User: The target is an Fe2OG dioxygenase domain-containing protein from Pseudomonadota, possibly just one domain of it: MQEVIQTANLELHSNAYAALNAAQLFTDDEIRYLDEACQIIPKTIIEIGDVGEQNYLSVGRFMEDQKGQLPQYRNDPYGKRVVDILSSGKSREFFNGIMQGECFIRRCQSNLLEAGNFIGKHIDTYSNLEYRYSVVIQFGKQYEGGEFFIEHEGRESQLKTGYADVLINRCEIPHGVNKVQSGTRASLVFFLSTTPLDKPNLHNKQI

The starting design is a 68-residue minibinder: VIRVKRPNEEEFKEFVDYYEERLDRILEAYENSTDPEEKEELEEKFEDLYEEMLDVQYDLFWDDVGFE

Folding the sequences together gives this model.
């Protein structure tokens, strides 16, 4: 585990993203549960582009962040169980390792990106300056296009994620997802912070 | 179908620069103070300003979608 953490930390520092396989963090039964939970929970279709761009993302919530309070679980018992799996055992050890301290999940959801849709370049810190890492676990069937891209220190990197790949990126670094050319890009997404909620504290400023 | 507002990048940079500078000034004053009453007042000022920052961020920049 320590070697996996050290490798990921080096990649996150140098390239702003890291990748590993879900089997390094979760059991087969846990991976199956995460995948099935993403399929089962109800989804809301959200238009994610400018007016008339016809760009859509389907979202199912497990946990939603909120101002000044602990995040709220959604779609229980799935929400609580999904977050428990992600924050327990080897997964907890790994994420505490890359956070270099205690890790808190602030947001967790199922994302479906159908053919023709994309996620434009953005930063995750628009939502909260305390977010440190975004994590994606890839699920679903084969799909074409839909590569993750990230722009770090004047260079663009891309990664095509396959089933049970885990992708981690620094929240403050511009990134996105290229247009899905065919199939559906299905992912579990969660966001990590050093704090469990927004708490003004002079001794722990993170700006 | 739900539609989500996209944040303005220049406005976000100005937002961060404004609050970061002011929060840093309060922190520096706190670290340089030797008066317990002054330190307590600076802590309160920091917390108040941070809360204002959160209000602005949630009103203007919050991403309801959760982009990956």
């Amino acid at each position: 585990m320590q070697e996996v953490i050290q490798t990921a930390n080096l990649e996150l520092h140098s390239n702003a993203y890291a990748a590993l396989n879900a089997a390094q963090l979760f059991t087969d039964d846990e991976i199956r549960y995460l995948d099935e939970a993403c399929q089962i929970i109800p989804k809301t279709i959200i238009e994610i582009g400018d007016v008339g761009e016809q760009n859509y993302l389907s979202v199912g919530r497990f946990m939603e962040d909120q101002k000044g309070q602990l995040p709220q679980y959604r779609n229980d018992p799935y929400g609580k169980r999904v977050v428990d799996i992600l924050s327990s055992g080897k997964s907890r050890e790994f994420f505490n390792g890359i956070m270099q301290g205690e890790c808190f999940i602030r947001r967790c959801q199922s994302n479906l990106l159908e053919a023709g849709n994309f996620i434009g370049k953005h930063i995750d810190t628009y939502s909260n300056l305390e977010y440190r890492y975004s994590v994606v676990i890839q699920f679903g069937k084969q799909y074409e296009g839909g590569e993750f891209f990230i722009e770090h220190e004047g260079r663009e990197s891309q990664l095509k994620t396959g089933y049970a790949d885990v992708l981690i990126n620094r929240c403050e670094i511009p990134h996105g997802v290229n247009k899905v050319q065919s199939g559906t890009r299905a992912s579990l997404v969660f966001f990590l912070s050093t704090t469990p909620l927004d708490k003004p504290n002079l001794h722990n400023k993170q700006i | 179908v739900i539609r989500v507002k996209r944040p303005n990048e220049e406005e976000f940079k100005e937002f961060v620069d404004y609050y970061e500078e002011r929060l840093d000034r309060i922190l520096e004053a706190y670290e340089n103070s030797t008066d317990p009453e002054e330190k307590e007042e600076l802590e309160e000022k920091f917390e108040d300003l941070y809360e204002e920052m959160l209000d602005v961020q949630y009103d203007l920049f919050w991403d309801d979608v959760g982009f990956e």

Where does it sit?

Model: The binder's N-terminal loop runs along the target strand around E47. Its two helices cover the target's 123–130 and 198–207 stretches, and its C-terminal tail reaches in among target I119, H122, H175 and R185. All structures and binding effects here come from computation, with nothing measured.

User: Taking the best design so far as the baseline, what does the binder mutant with Y58->Q and F67->S do?

Model: It is predicted to be damaging. In helix 2, Y58 lies against target Q66 and K67 and hydrogen-bonds to D198, whereas glutamine only grazes K67. In the tail, F67 nestles among target I48, I119 and H122; serine hydrogen-bonds to H122 but loses I48. Both mutations remove a ring, so either could be responsible.

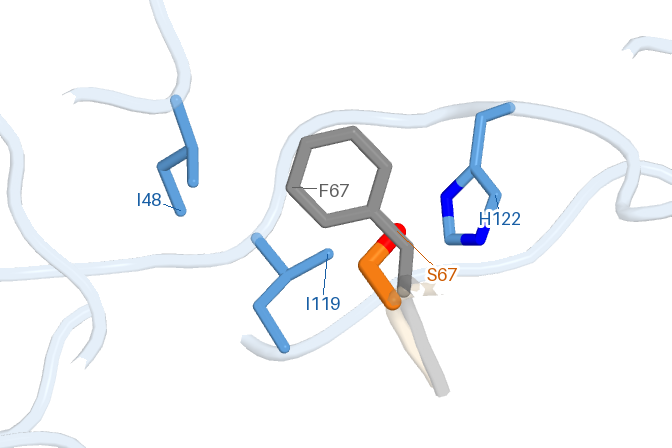
F67->S beside target I48, I119 and H122, with the old side chain gray, the new one orange and target residues blue. In every panel, a dashed line is a polar contact in that particular model; the text counts only contacts that most of the models share.

User: What about M53->Y in helix 2?

Model: Predicted affinity is lower. Both side chains touch target L129, but binder I2, V4 and F12 each lose packing elsewhere. The stiffer, bulkier ring may shift the binder, outweighing the few contacts gained.

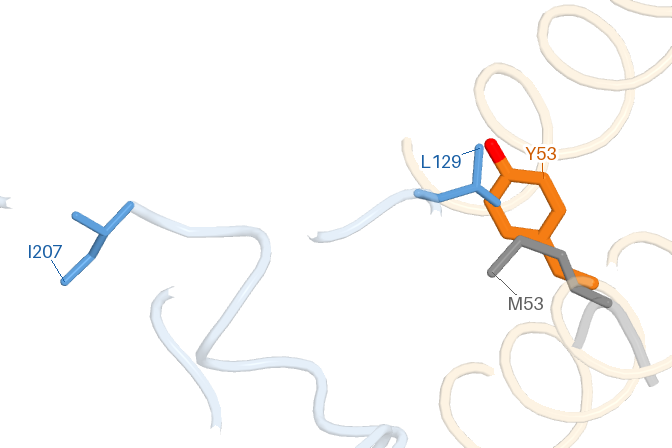
M53->Y with target L129 and I207.

User: And E51->T on the same helix?

Model: That is predicted to be tolerated, and the baseline stays. Either residue only brushes target P200, so little seems to depend on this charge.

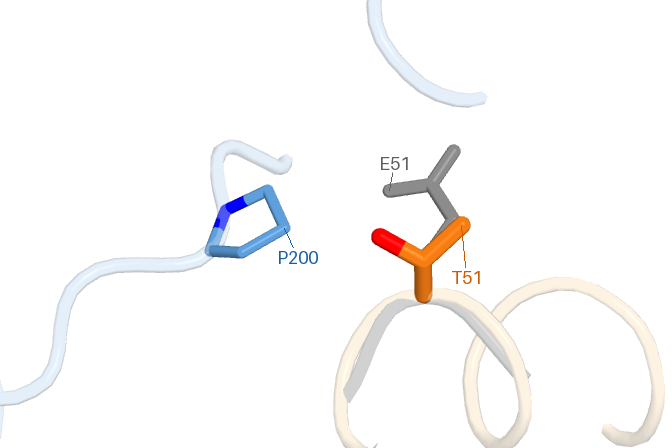
E51->T next to target P200.

User: How does L54->I fare, a turn further along?

Model: The score is about level, so leucine remains. Isoleucine, similarly sized and hydrophobic, rests against the same target residues, K67 and D198.

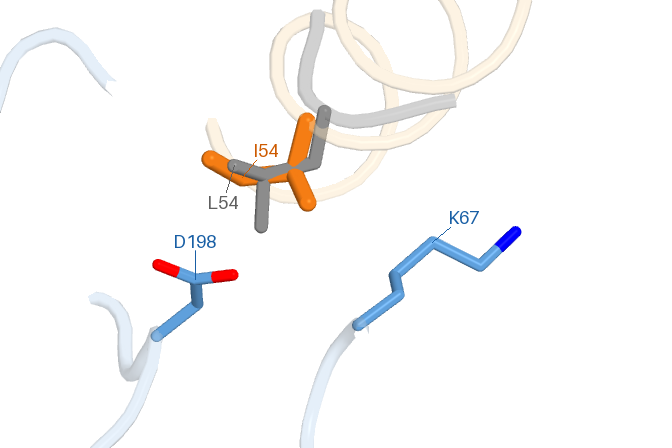
L54->I with target K67 and D198.

User: What happens with Y58->R?

Model: The modelled interface deteriorates. Arginine still touches target K67, forms a salt bridge with D198 and hydrogen-bonds to the Q66 backbone. However, it also puts a positive charge near target R106, and that repulsion may outweigh the new pairing.

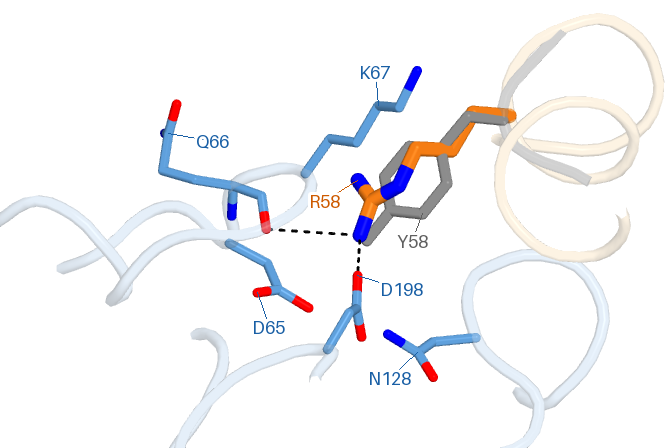
Y58->R among target D65, Q66, K67, N128 and D198.

User: What if I2->Y, R6->H, Q57->K and E68->A come together?

Model: This mutant is inferior by the score. In the N-terminal loop, Y2 loses a backbone bond to target I45, while position 6 stays peripheral. In helix 2, K57 gives up glutamine's hydrogen bonds to the target's T125 and Y126 backbone for a salt bridge with D198. At the tail's tip, alanine cannot reproduce E68's salt bridge to target R185 or its hydrogen bonds to N111 and S187. These polar losses are plausible causes, though none is isolated.

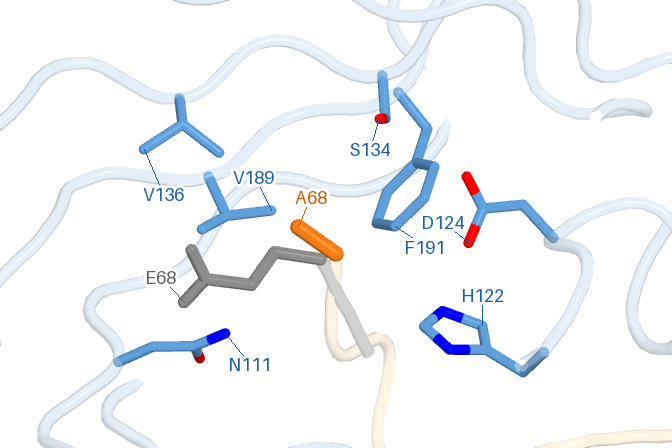
E68->A amid target N111, H122, D124, S134, V136, V189 and F191.

User: What does L54->F do?

Model: Predicted affinity is essentially unchanged, and the baseline stands. The ring keeps contact with target D198 and trades K67 for E130, so this position appears to have room for various hydrophobic shapes.

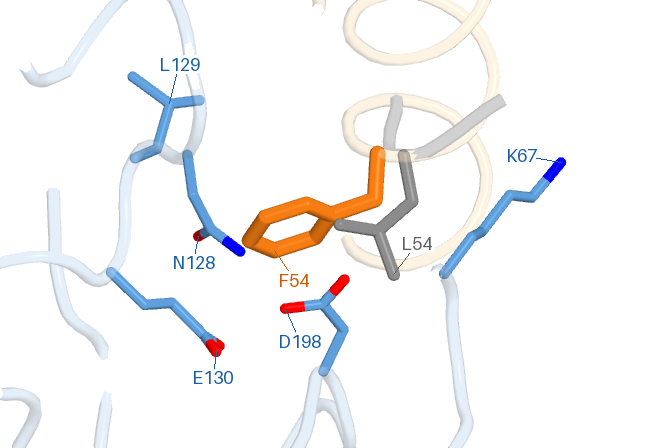
L54->F with target K67, N128, L129, E130 and D198.

User: And Y58->E with D64->G?

Model: The pair is predicted to be damaging. E58 loses tyrosine's bond to target D198 and hardly reaches K67. In the tail, G64 keeps its backbone bond to target R61 but loses R107, and neighboring D63 lets go of R107 too. Glycine may loosen the tail, but the missing tyrosine could matter as much.

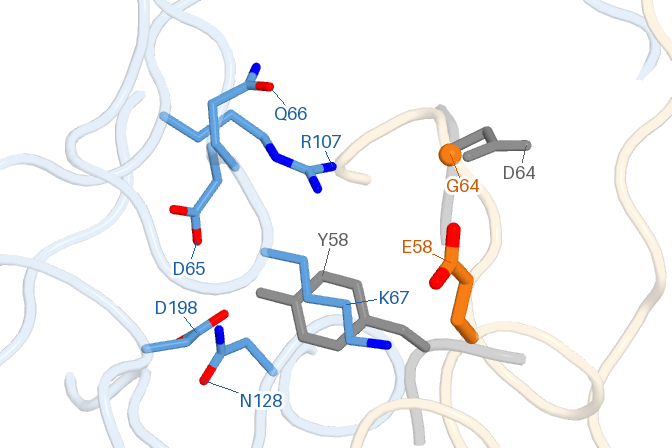
Y58->E and D64->G near target D65, Q66, K67, R107, N128 and D198.

User: How about L54->A and Q57->M?

Model: Predicted affinity is far lower. The binder can no longer be placed reliably, so there are no new contacts to read. Alanine offers less surface to target K67 and D198, and methionine cannot donate Q57's hydrogen bonds to the target backbone; either might contribute.

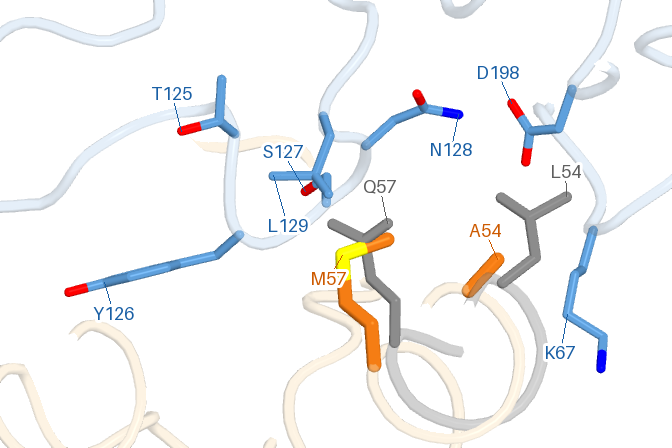
Q57->M and L54->A with target K67, T125 through L129, and D198.

User: And L54->F combined with Q57->I?

Model: The modelled interface deteriorates sharply, again leaving the binder's placement uncertain. Since L54->F alone is tolerated, suspicion falls on I57 or its combination with the ring. Isoleucine's side chain has no donor for the backbone of target T125 and Y126.

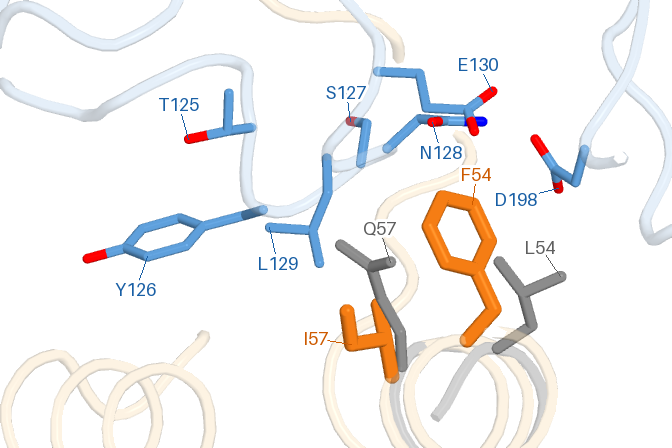
Q57->I and L54->F with target T125 through E130, and D198.

User: What comes of E47->Q and Y58->F, both in helix 2?

Model: The mutant is inferior by the score. Binder Q47 makes lighter contact with target P200 than glutamate does. F58 still leans on target K67 but loses Q66 and, lacking a hydroxyl, the bond to D198. A ring alone may not suffice, although the mutation at 47 clouds that inference.

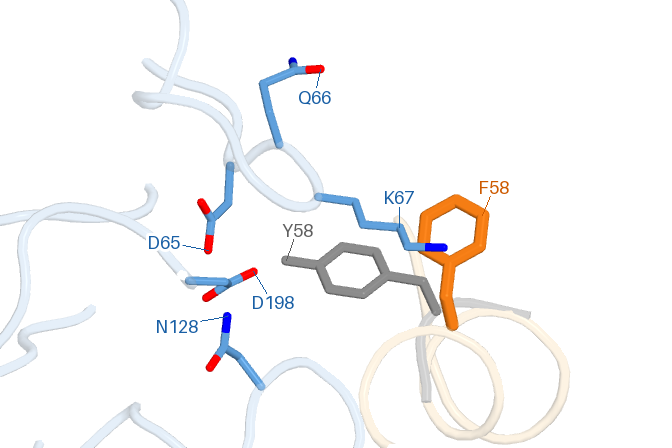
Y58->F beside target D65, Q66, K67, N128 and D198.

User: What about Q57->H?

Model: It is predicted to be advantageous and becomes the baseline. Histidine keeps the hydrogen bond to the target's Y126 backbone, drops the one to T125, and lies against L129 instead of S127 and N128. Binder F15 also reaches L129. A ring that donates a hydrogen bond while covering hydrophobic surface probably suits this spot.

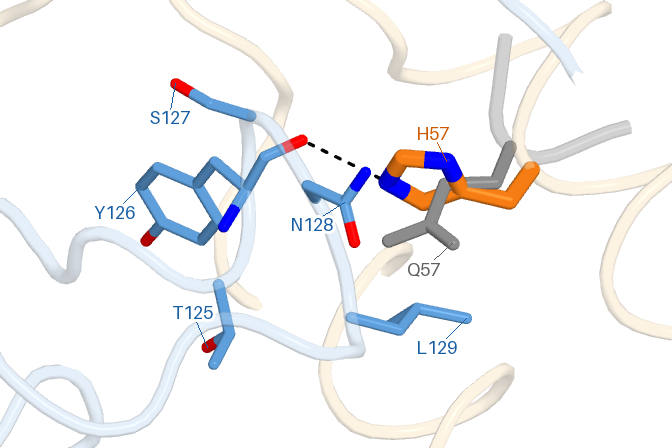
Q57->H alongside target T125, Y126, S127, N128 and L129.

User: What do V1->L, P7->W, F15->W and E68->L do together?

Model: Predicted affinity is lower than for the H57 baseline. In the N-terminal loop, L1 adds target I45 and W7 spreads from Y126 onto K121, H122 and I123. W15 in helix 1 keeps target L129. L68, however, forfeits the polar bonds to target R185, N111 and S187. Extra hydrophobic contact may not repay that loss, though the mutations cannot be separated.

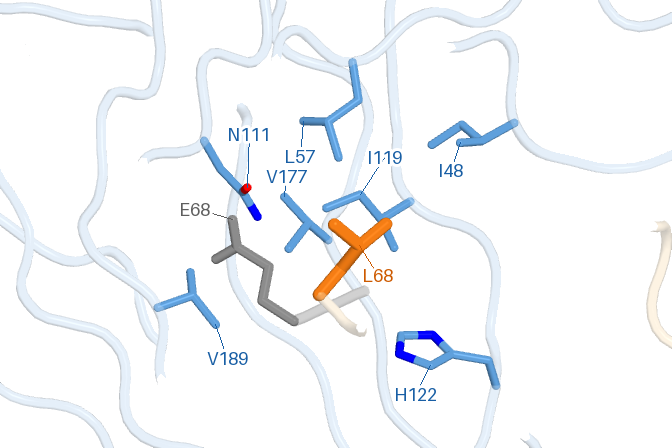
E68->L among target I48, L57, N111, I119, H122, V177 and V189.

User: And K5->E in the N-terminal loop?

Model: The modelled interface improves, so E5 is carried forward. Lysine has no consistent partner and glutamate merely skims target G49, so direct contacts explain little. The effect may be indirect: binder R6 gains a salt bridge to target E53, while R3 loses one to target E47.

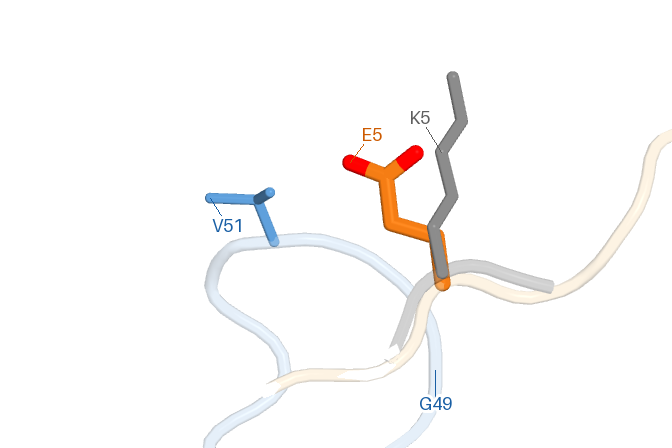
K5->E near target G49 and V51.

User: How does F46->Y in helix 2 compare?

Model: It is inferior by the score and is not kept. Phenylalanine touches target L202 and K205, while tyrosine retains only L202. The added hydroxyl gains no hydrogen bond to the target, which may leave the lost contact uncompensated.

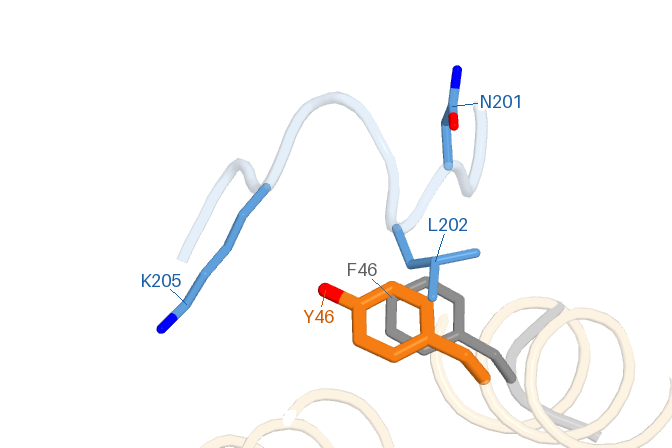
F46->Y with target N201, L202 and K205.

User: What about R6->L, E9->M, F46->Y and F67->L as one mutant?

Model: Predicted affinity is higher, and all four enter the baseline. L6 gives up arginine's salt bridges to target D50 and E53. At the start of helix 1, M9 settles against target K121, H122 and P174, where glutamate made only glancing contact with K121 and Y126. L67 preserves phenylalanine's contacts with target I48, I119 and H122, and Y46 again touches only L202. M9's new packing is a plausible source of the gain, but it is not isolated, and Y46 may just be a passenger.

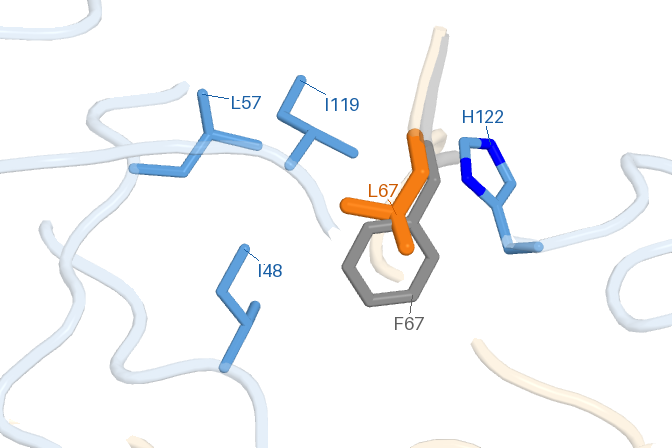
F67->L with target I48, L57, I119 and H122.

User: And I2->Q with D63->V?

Model: The pair is predicted to be advantageous and is carried forward. Q2 keeps the backbone bond to target E47. In the tail, V63 loses aspartate's backbone bond to target R107, but rests against Y126 and hydrogen-bonds through its backbone to Y126 and S127. Binder W62 also engages S127, while Y58 loses its hydrogen bonds, including the one to target D198. A better-seated tail may explain the gain, though neither mutation appears alone.

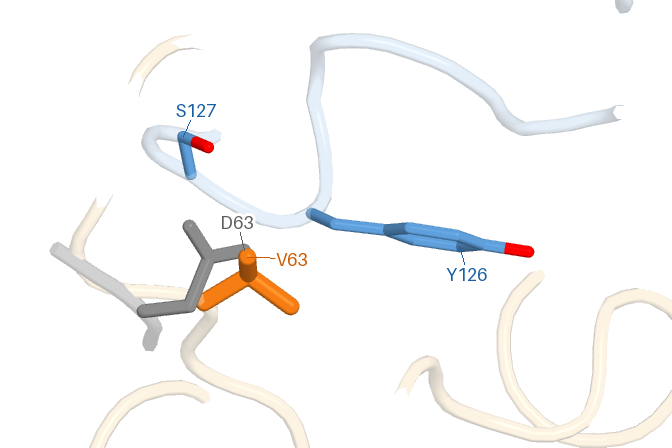
D63->V beside target Y126 and S127.

User: Which design is best overall?

Model: That mutant, which carries I2->Q, K5->E, R6->L, E9->M, F46->Y, Q57->H, D63->V and F67->L. It is far superior to the start by the score, and its interface is modelled with confidence.

Its sequence is: VQRVELPNMEEFKEFVDYYEERLDRILEAYENSTDPEEKEELEEKYEDLYEEMLDVHYDLFWVDVGLE

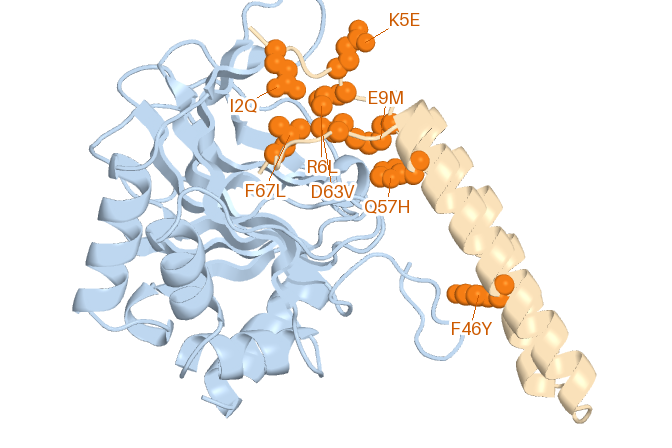
The whole final complex, with the target pale blue, the binder pale orange and side chains that differ from the start as orange spheres.

User: So what does this target want from a binder?

Model: The predictions favor a hydrogen-bond donor at binder position 57 facing the target's T125–Y126 backbone, with histidine the best seen. They also favor glutamate at 68 for target R185, N111 and S187, and tyrosine at 58 against target K67, even though its bond to D198 appears dispensable.

Around these, they favor a sizeable hydrophobic residue at 67 for target I48, I119 and H122, methionine over tyrosine at 53 beside L129, and backbone pairing between the N-terminal loop and the target's E47 strand. Glutamate is preferred to lysine at 5. M9 and V63 add packing, though their support comes only from combined mutations. Position 51 accepts threonine, and 54 accepts leucine, isoleucine or phenylalanine.

The predictions argue against purely hydrophobic side chains at 57, arginine at 58, removing the carboxylate at 68, and F46->Y on its own. Of these, the warnings at 57 and 68 rest on mutants with several changes.